# Interface mutations in a minibinder designed against TetR

The target was the regulatory protein TetR from Eubacteriales, a member of a widespread family of bacterial transcriptional regulators. The sequence used may represent a single domain.

Target sequence: MGEITCTQTQEWIISALLSLMNKKIYREITIVDIVSEAHIGRRTFYRYFRSKDDILLLYSNVIMKDFAEIILSKNEMTLYSVSLSYFEFWNKHLDLLILLRKSNMLYFIGDRLPEFMVKVAVMVEHINPDEVAFTKDNQDSYYYAHFFNIGGYWSITTRWLEKEHRESPEEMAKIIEEIVYRKL

The site was a largely helical surface bordered by loops, and the starting design was an 89-residue minibinder.

Starting sequence: SIKERIDKKFKEMIDYLYDFGLENDDQEAFEDAIRELLSKLTLEEKRFLRKHRGRYFFVYFLFGPPGSLYAVDEVFRILKEELEEEEKK

A model of the two together, with the target as the first chain:
């Protein structure tokens, strides 16, 4: 699982899609719109992508590198530091979340966040998905725990996004630590 | 392999500590249980765990019950203290 990078042409296509999402809802954006905005031909588009969803997916995967890099910038890997990195990451990419919300597309991230987090773990600690095998004895509970843990983060994220005065990443990390660790 | 053996030992340790924490509110007793479990590991195994702390943390962060993560953090805190003390000799 290597680093995900973009060619310059892919970057132009991503920028075109994001620009168009400021102007109209995602569902209404066509390939013709995208190639026109990016100043490329239709054949060039199909060299890189099969659909507009593929653009959004590539971009989402690319920005997960930022999350991994923020995690690696911390001195120690803890619940606090990972939660801090998580909200620092979304704070950095708040514009994407706002664009997705305007198009009723927050589910695009929410449905994929569990798989994105596994990719982040590969980038940070080189965890092979097969390495989950040491926890195999209770695979059904671990499977659902994964969705429970990430679902909780996402639910909190969407509530945080809706607030007029959003808590700082530091405040959110402290809140999550208090929830999870339930101090005596 | 040594990795597979240690992974299994670590999971057994965390499972035990998770159940222990559900039944006991006593932090001192919890830490004593950790020290007892760690005493069953060789120095080589302890050093392997310390070297790979991030990997074990991320696995439990992603896939473990939330309460198990506290046990993971406490095991590594005490392990670090024990290894640092041993290495001062």
């Amino acid at each position: 699982m290597g680093e995900i990078t973009c060619t310059q042409t892919q970057e132009w296509i991503i920028s075109a899609l994001l620009s168009l999402m400021n102007k109209k809802i995602y569902r209404e954006i066509t390939i013709v719109d995208i190639v026109s905005e990016a100043h490329i031909g239709r054949r060039t588009f199909y060299r890189y992508f099969r659909s507009k969803d593929d653009i959004l997916l590539l971009y989402s995967n690319v920005i997960m590198k930022d999350f991994a890099e923020i995690i690696l910038s911390k001195n120690e890997m803890t619940l606090y530091s990972v939660s801090l990195s998580y909200f620092e990451f979304w704070n950095k990419h708040l514009d994407l979340l706002i664009l997705l919300r305007k198009s009723n597309m927050l589910y695009f991230i929410g449905d994929r966040l569990p798989e994105f987090m596994v990719k982040v773990a590969v980038m940070v600690e080189h965890i092979n998905p097969d390495e989950v095998a040491f926890t195999k004895d209770n695979q059904d509970s671990y499977y659902y725990a994964h969705f429970f843990n990430i679902g909780g983060y996402w639910s909190i994220t969407t509530r945080w996004l809706e607030k007029e005065h959003r808590e700082s990443p530091e405040e959110m990390a402290k809140i999550i630590e208090e929830i999870v660790y339930r101090k005596l | 392999s040594i990795k597979e053996r240690i992974d299994k030992k670590f999971k057994e340790m965390i499972d035990y500590l998770y159940d222990f924490g559900l039944e006991n509110d006593d932090q001192e007793a919890f830490e004593d249980a950790i020290r007892e479990l760690l005493s069953k590991l060789t120095l080589e195994e302890k050093r392997f765990l310390r070297k790979h702390r991030g990997r074990y943390f991320f696995v439990y962060f992603l896939f473990g019950p939330p309460g198990s993560l506290y046990a993971v953090d406490e095991v590594f805190r005490i392990l670090k203290e024990e290894l640092e003390e041993e290495e001062k000799k």

Helix 3 of the binder lay against a hydrophobic stretch of the target that included M77, L79, V82 and M117, and also reached the target loop containing F134 and T135. Binder backbone groups formed hydrogen bonds with target H146 and N149, while helices 1 and 4 made additional contacts.

All structures were computed rather than measured, so every effect on binding should be read as a prediction. Each variant was made from, and compared with, the best design so far, termed the incumbent.

## V59A

The V59A mutation shortened a helix 3 valine that rested against target I127 and F134. The variant outperformed the starting design in silico and became the incumbent. Alanine kept the F134 contact and met target V132 in place of I127, while binder R55 gained a hydrogen bond to the backbone of target E131. Removing a side chain that branches close to the backbone may have let the helix settle against the target loop.

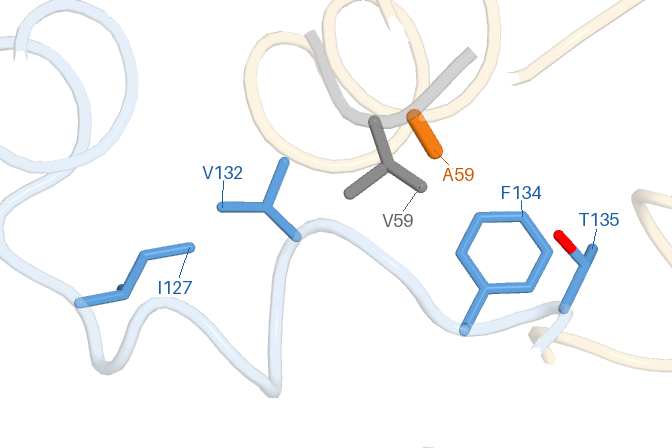
V59A is shown with target I127, V132, F134 and T135, with the old side chain in gray, the new one in orange and target residues in blue. These views use one predicted model apiece and draw its polar contacts as dashes; the text follows the consensus of the predictions, so the two can differ.

## F63V

Binder F63, at the end of helix 3, contacted target V132, A133, Y142 and H146 before its mutation to valine. Computed binding was essentially unchanged, and the incumbent was retained. Valine preserved these contacts except for A133, suggesting that the position did not require an aromatic ring.

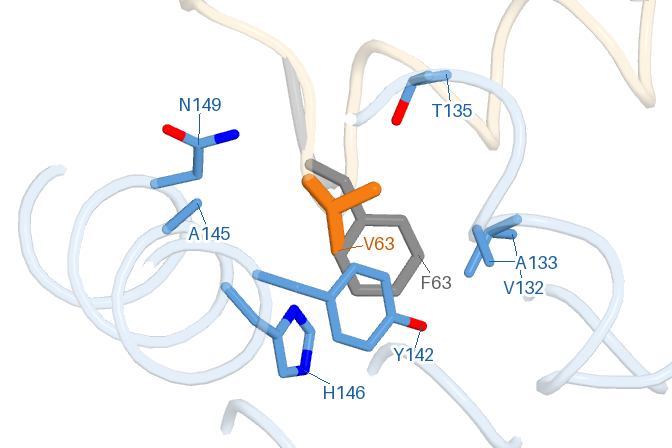
F63V is shown among target residues including V132, A133, Y142 and H146.

## D25W, F63R and D73G

This variant combined D25W, in a loop without persistent target contact, with F63R and D73G. Binder F63 lay against target V132, A133, Y142 and H146, while D73 on helix 4 touched target T78 and hydrogen-bonded to Y181 and the L79 backbone.

The variant was a far poorer predicted binder and was discarded. It could not be placed reliably on the target, so no new contacts could be assigned. A charge in largely nonpolar surroundings and the removal of the aspartate's hydrogen bonds were both plausible causes, but neither was tested alone.

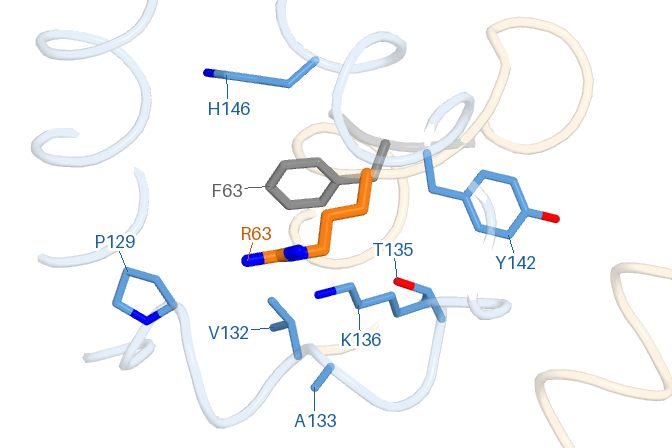
F63R is shown with target residues including V132, K136, Y142 and H146.

## L62M

Methionine replaced binder L62, a helix 3 residue that nestled against target M117, V118 and H146 and whose backbone hydrogen-bonded to H146 and N149. Computed binding went down sharply, and leucine was kept. Methionine reached the same neighbors, but the bond to N149 disappeared, as did some contacts made by binder R53, R55 and F63. The flexible, unbranched chain may have fitted less snugly, although the contact changes were modest for so large an effect.

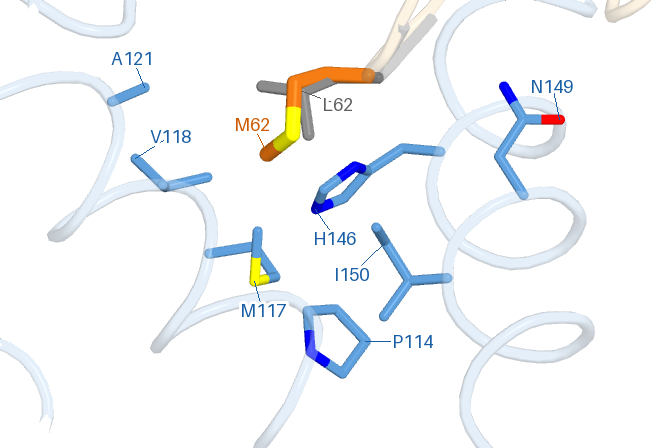
L62M is shown with target residues including M117, V118, H146 and N149.

## F58Y

F58Y added a hydroxyl to a helix 3 ring that sat among target M77, A121, V124 and E125. This variant underperformed the incumbent in silico by a wide margin and was set aside. Tyrosine kept the same neighbors without gaining a hydrogen bond to the target, and binder L62 lost its backbone bond to target N149. A likely explanation was the cost of drawing a polar group out of water without supplying a partner.

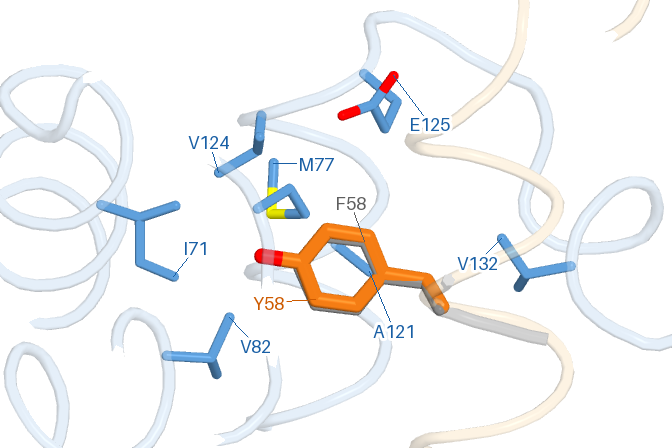
F58Y is shown with target residues including M77, A121, V124 and E125.

## G21Y, Y56W and F57S

G21Y on helix 1 was introduced together with Y56W and F57S on helix 3. Binder G21 had only grazed target K183, Y56 had touched target F134, and F57 had spanned target M77, T78, L79 and V82.

Computed binding fell steeply, and none of the mutations was kept. Binder Y21 hydrogen-bonded to the backbone of target V180 and Y181, but W56 made no lasting contact. S57 retained only target M77, forming a hydrogen bond to its backbone. The new bonds probably could not offset the lost aromatic packing, though the contribution of each mutation remained unresolved.

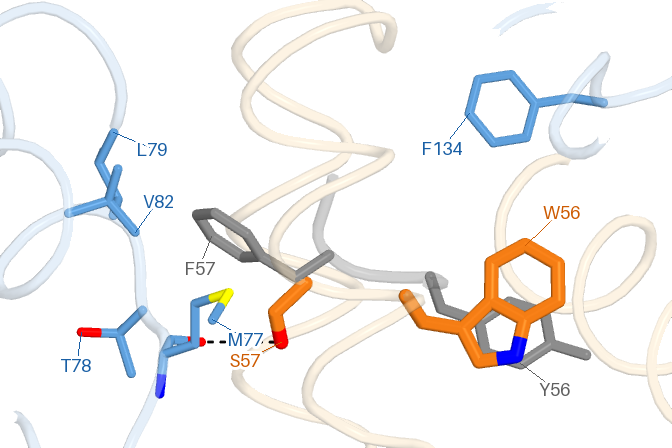
F57S and Y56W are shown with target M77, T78, L79, V82 and F134.

## L69A, D73E and E82A

L69A, D73E and E82A all lay on helix 4. Binder L69 had contacted target V180, D73 had touched target T78 and bonded to Y181 and the L79 backbone, and E82 had no regular partner on the target.

The result was a poorer predicted binder, so the incumbent stood. Neither alanine engaged the target, and E73 kept the T78 and L79 interactions but lost the bond to Y181. Either reduced packing at position 69 or the extra length of glutamate could have contributed, and an effect of E82A could not be excluded.

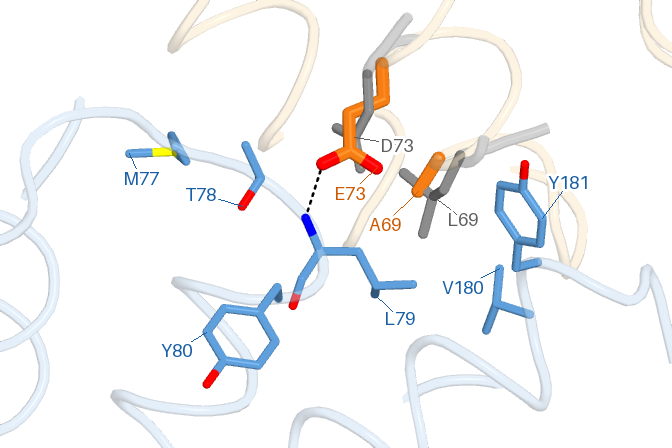
D73E and L69A are shown with target residues including T78, L79, V180 and Y181.

## L69I

Binder L69, which touched target V180, was exchanged for its isomer isoleucine. Computed binding went up, and L69I joined V59A in the incumbent. The new side chain leaned on target L79 instead of V180. Because size and hydrophobicity were largely conserved, the gain probably came from shape, with isoleucine directing its bulk toward the patch already occupied by binder F57 and F61.

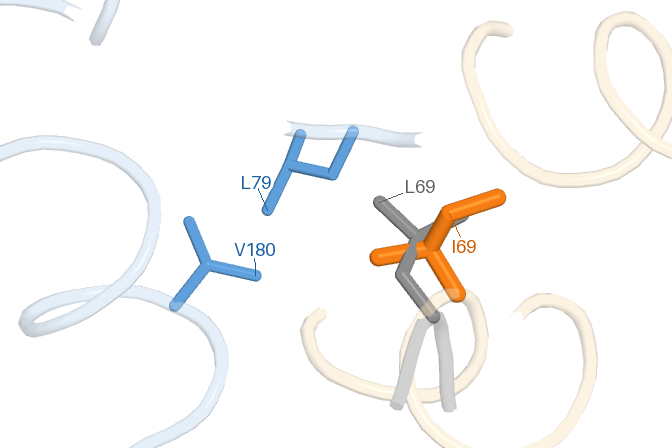
L69I is shown with target L79 and V180.

## L62K

L62K placed a charged side chain where the binder's leucine had contacted target M117, V118 and H146. The variant greatly underperformed in silico and was not carried forward. Lysine formed a salt bridge with target D130, and its backbone bonded to H146 and N149, but it abandoned M117 and V118. Taken with L62M, this suggested that the pocket favored the branched, nonpolar shape of leucine, for which an ion pair was no substitute.

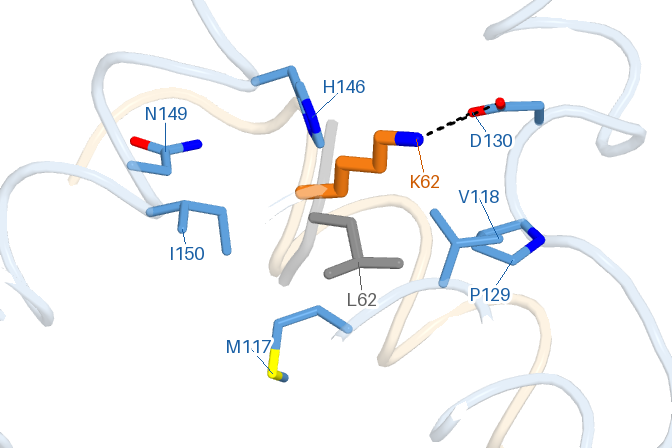
L62K is shown with target residues including M117, V118, D130 and H146.

## E23K

E23K reversed the charge of a helix 1 residue that had no sustained contact with the target. The variant performed on a par with the incumbent in silico and was not adopted. Lysine likewise found no target partner, which probably explained why the charge mattered little.

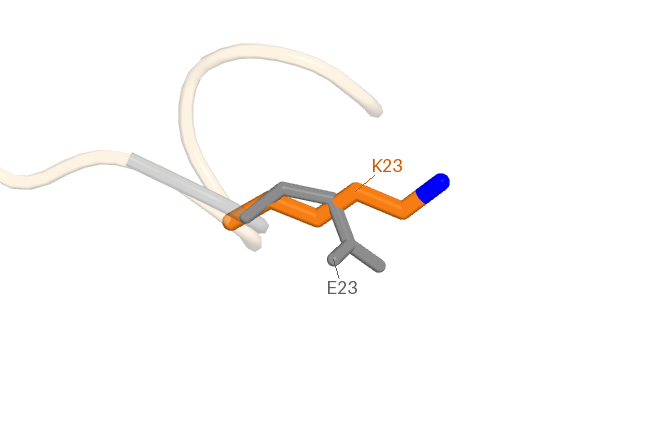
E23K is shown with no target residue near enough to be drawn.

## K9L

Binder K9, another helix 1 residue outside the interface, was mutated to leucine. Computed binding held steady, leaving the incumbent in place. Leucine also stayed clear of the target, so its hydrophobic surface presumably had nothing to add to the interface.

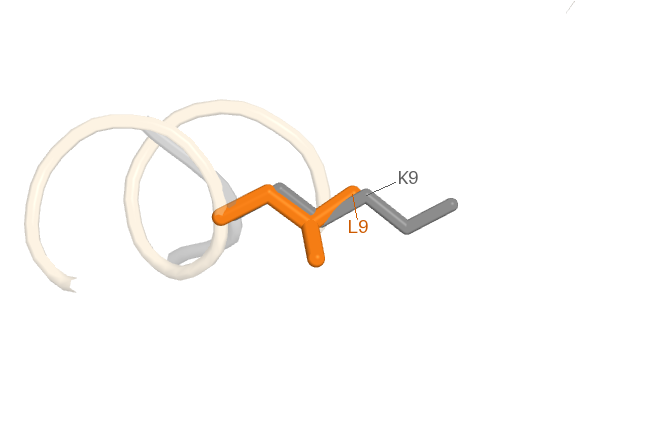
K9L is shown without target residues, none being close enough to include.

## D25Q

D25Q removed the charge from a binder loop residue that only brushed target L184. The variant was neither a better nor a poorer predicted binder, and aspartate was retained. Glutamine made no consistent contact, suggesting that the original marginal interaction contributed little.

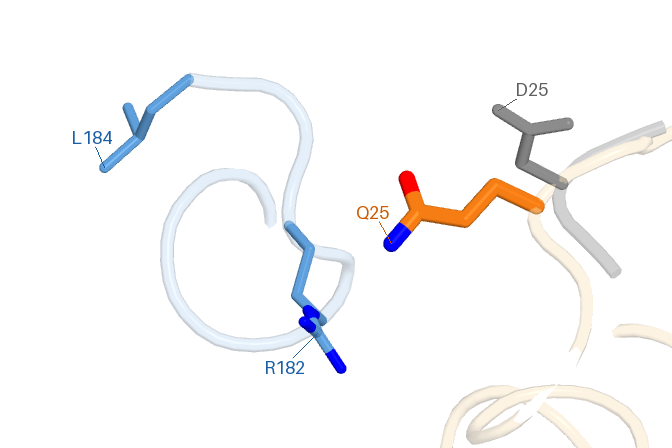
D25Q is shown with target R182 and L184.

## G21S, R50F and A59N

G21S on helix 1 was combined with R50F and A59N on helix 3. In the incumbent, neither G21 nor R50 engaged the target, whereas A59 lay against target V132 and F134.

The variant was a better predicted binder, and all three mutations were carried forward. S21 and F50 remained outside the interface. N59 sat against target F134 and T135, hydrogen-bonding to their backbone and to the T135 side chain. An amide can both donate and accept hydrogen bonds, which suits an exposed loop, and asparagine, like alanine, lacks valine's branch beside the backbone. A59N was therefore the likeliest source of the gain, although no variant isolated it.

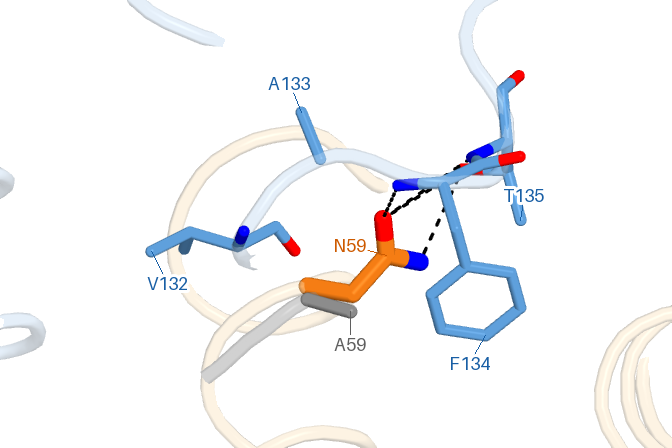
A59N is shown with target V132, A133, F134 and T135.

## F63Y

Tyrosine replaced binder F63, which at this stage contacted target V132, A133 and H146. There was no appreciable change in computed binding, and phenylalanine stayed. Y63 kept the same partners. In contrast to position 58, this position apparently had enough room or access to water to accommodate a hydroxyl.

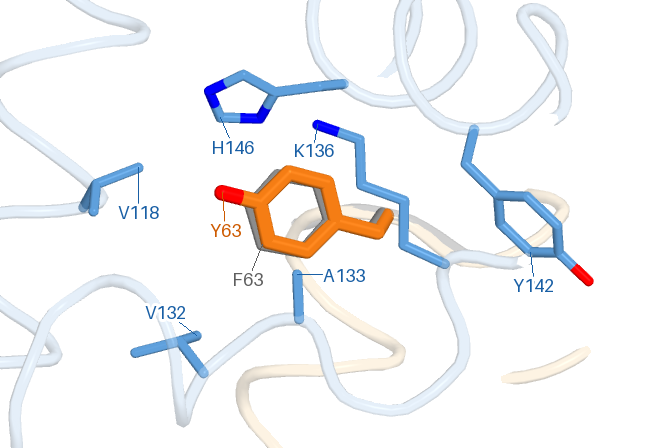
F63Y is shown with target residues including V132, A133 and H146.

## D7F, G64S and P66H

D7F on helix 1 accompanied G64S and P66H in the loop after helix 3. Binder D7 had touched target F134, the G64 backbone had bonded to target N149, and P66 had rested on target F148.

This combination underperformed severely in silico and was rejected. F7 made no stable contact, while S64 preserved the backbone bond. H66 left F148 for target N149, Y153 and V180, hydrogen-bonding to N149. Binder K11 and Y56 also lost their respective contacts with target T135 and F134. Replacing glycine and proline may have reshaped the binder's turn, but this could not be separated from the effect of D7F.

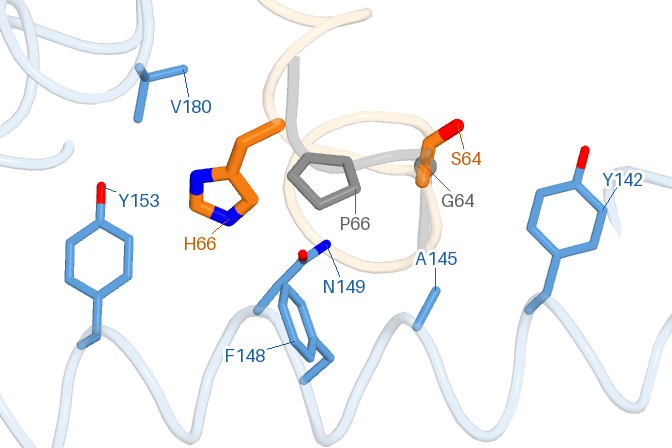
P66H and G64S are shown with target residues including F148, N149, Y153 and V180.

## P65I

Binder P65, a loop residue with no persistent target contact, was mutated to isoleucine. The variant roughly matched the incumbent in silico and did not replace it. Isoleucine also made no lasting contact, implying that the turn did not depend on proline's rigidity at this position.

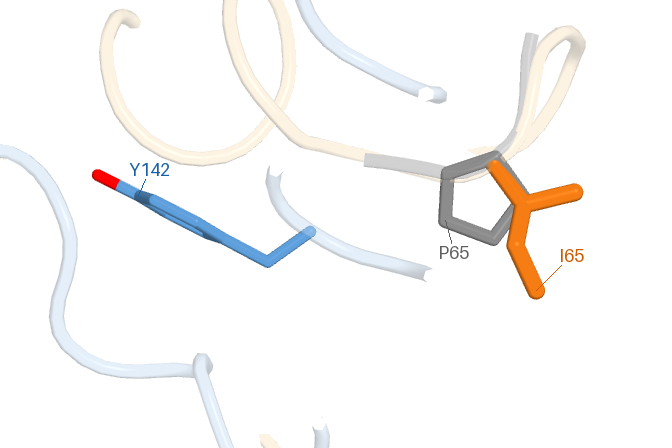
P65I is shown with target Y142.

## The design carrying G21S, R50F, V59N and L69I

The best design overall differed from the start by G21S, R50F, L69I and V59N, the last reached by way of alanine. It was a far better predicted binder than the starting design, and its interface was modeled with confidence.

Final sequence: SIKERIDKKFKEMIDYLYDFSLENDDQEAFEDAIRELLSKLTLEEKRFLFKHRGRYFFNYFLFGPPGSIYAVDEVFRILKEELEEEEKK

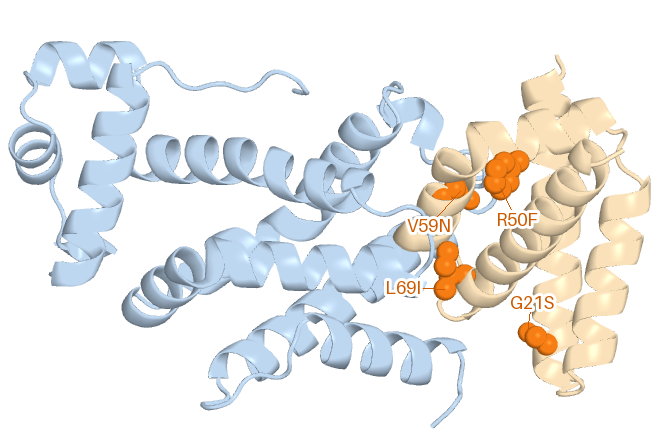
The final complex is shown with the target in pale blue, the binder in pale orange and the side chains that differ from the start as orange spheres.

The predictions favored a hydrophobic face on binder helix 3, with F57 and F61 over target L79 and V82, F58 against target M77, A121 and V124, and L62 against target M117 and V118. Isoleucine at binder position 69 extended this face onto target L79. Around it, the favored design placed short polar side chains where they could reach the target backbone: N59 at target F134 and T135, and D73 at target L79, with a further bond to the Y181 side chain. The backbone of binder L62 and G64 supplied hydrogen bonds in the region of target H146 and N149.

The clearest changes to avoid were tyrosine at binder position 58 and methionine or lysine at 62. Combined mutations argued more tentatively for preserving binder D7, Y56, F57, G64, P66 and D73, and against arginine at 63, a position that tolerated valine and tyrosine. Single mutations outside the interface or at its edge made little difference. Overall, the predictions favored new polar contacts only where the hydrophobic packing remained intact.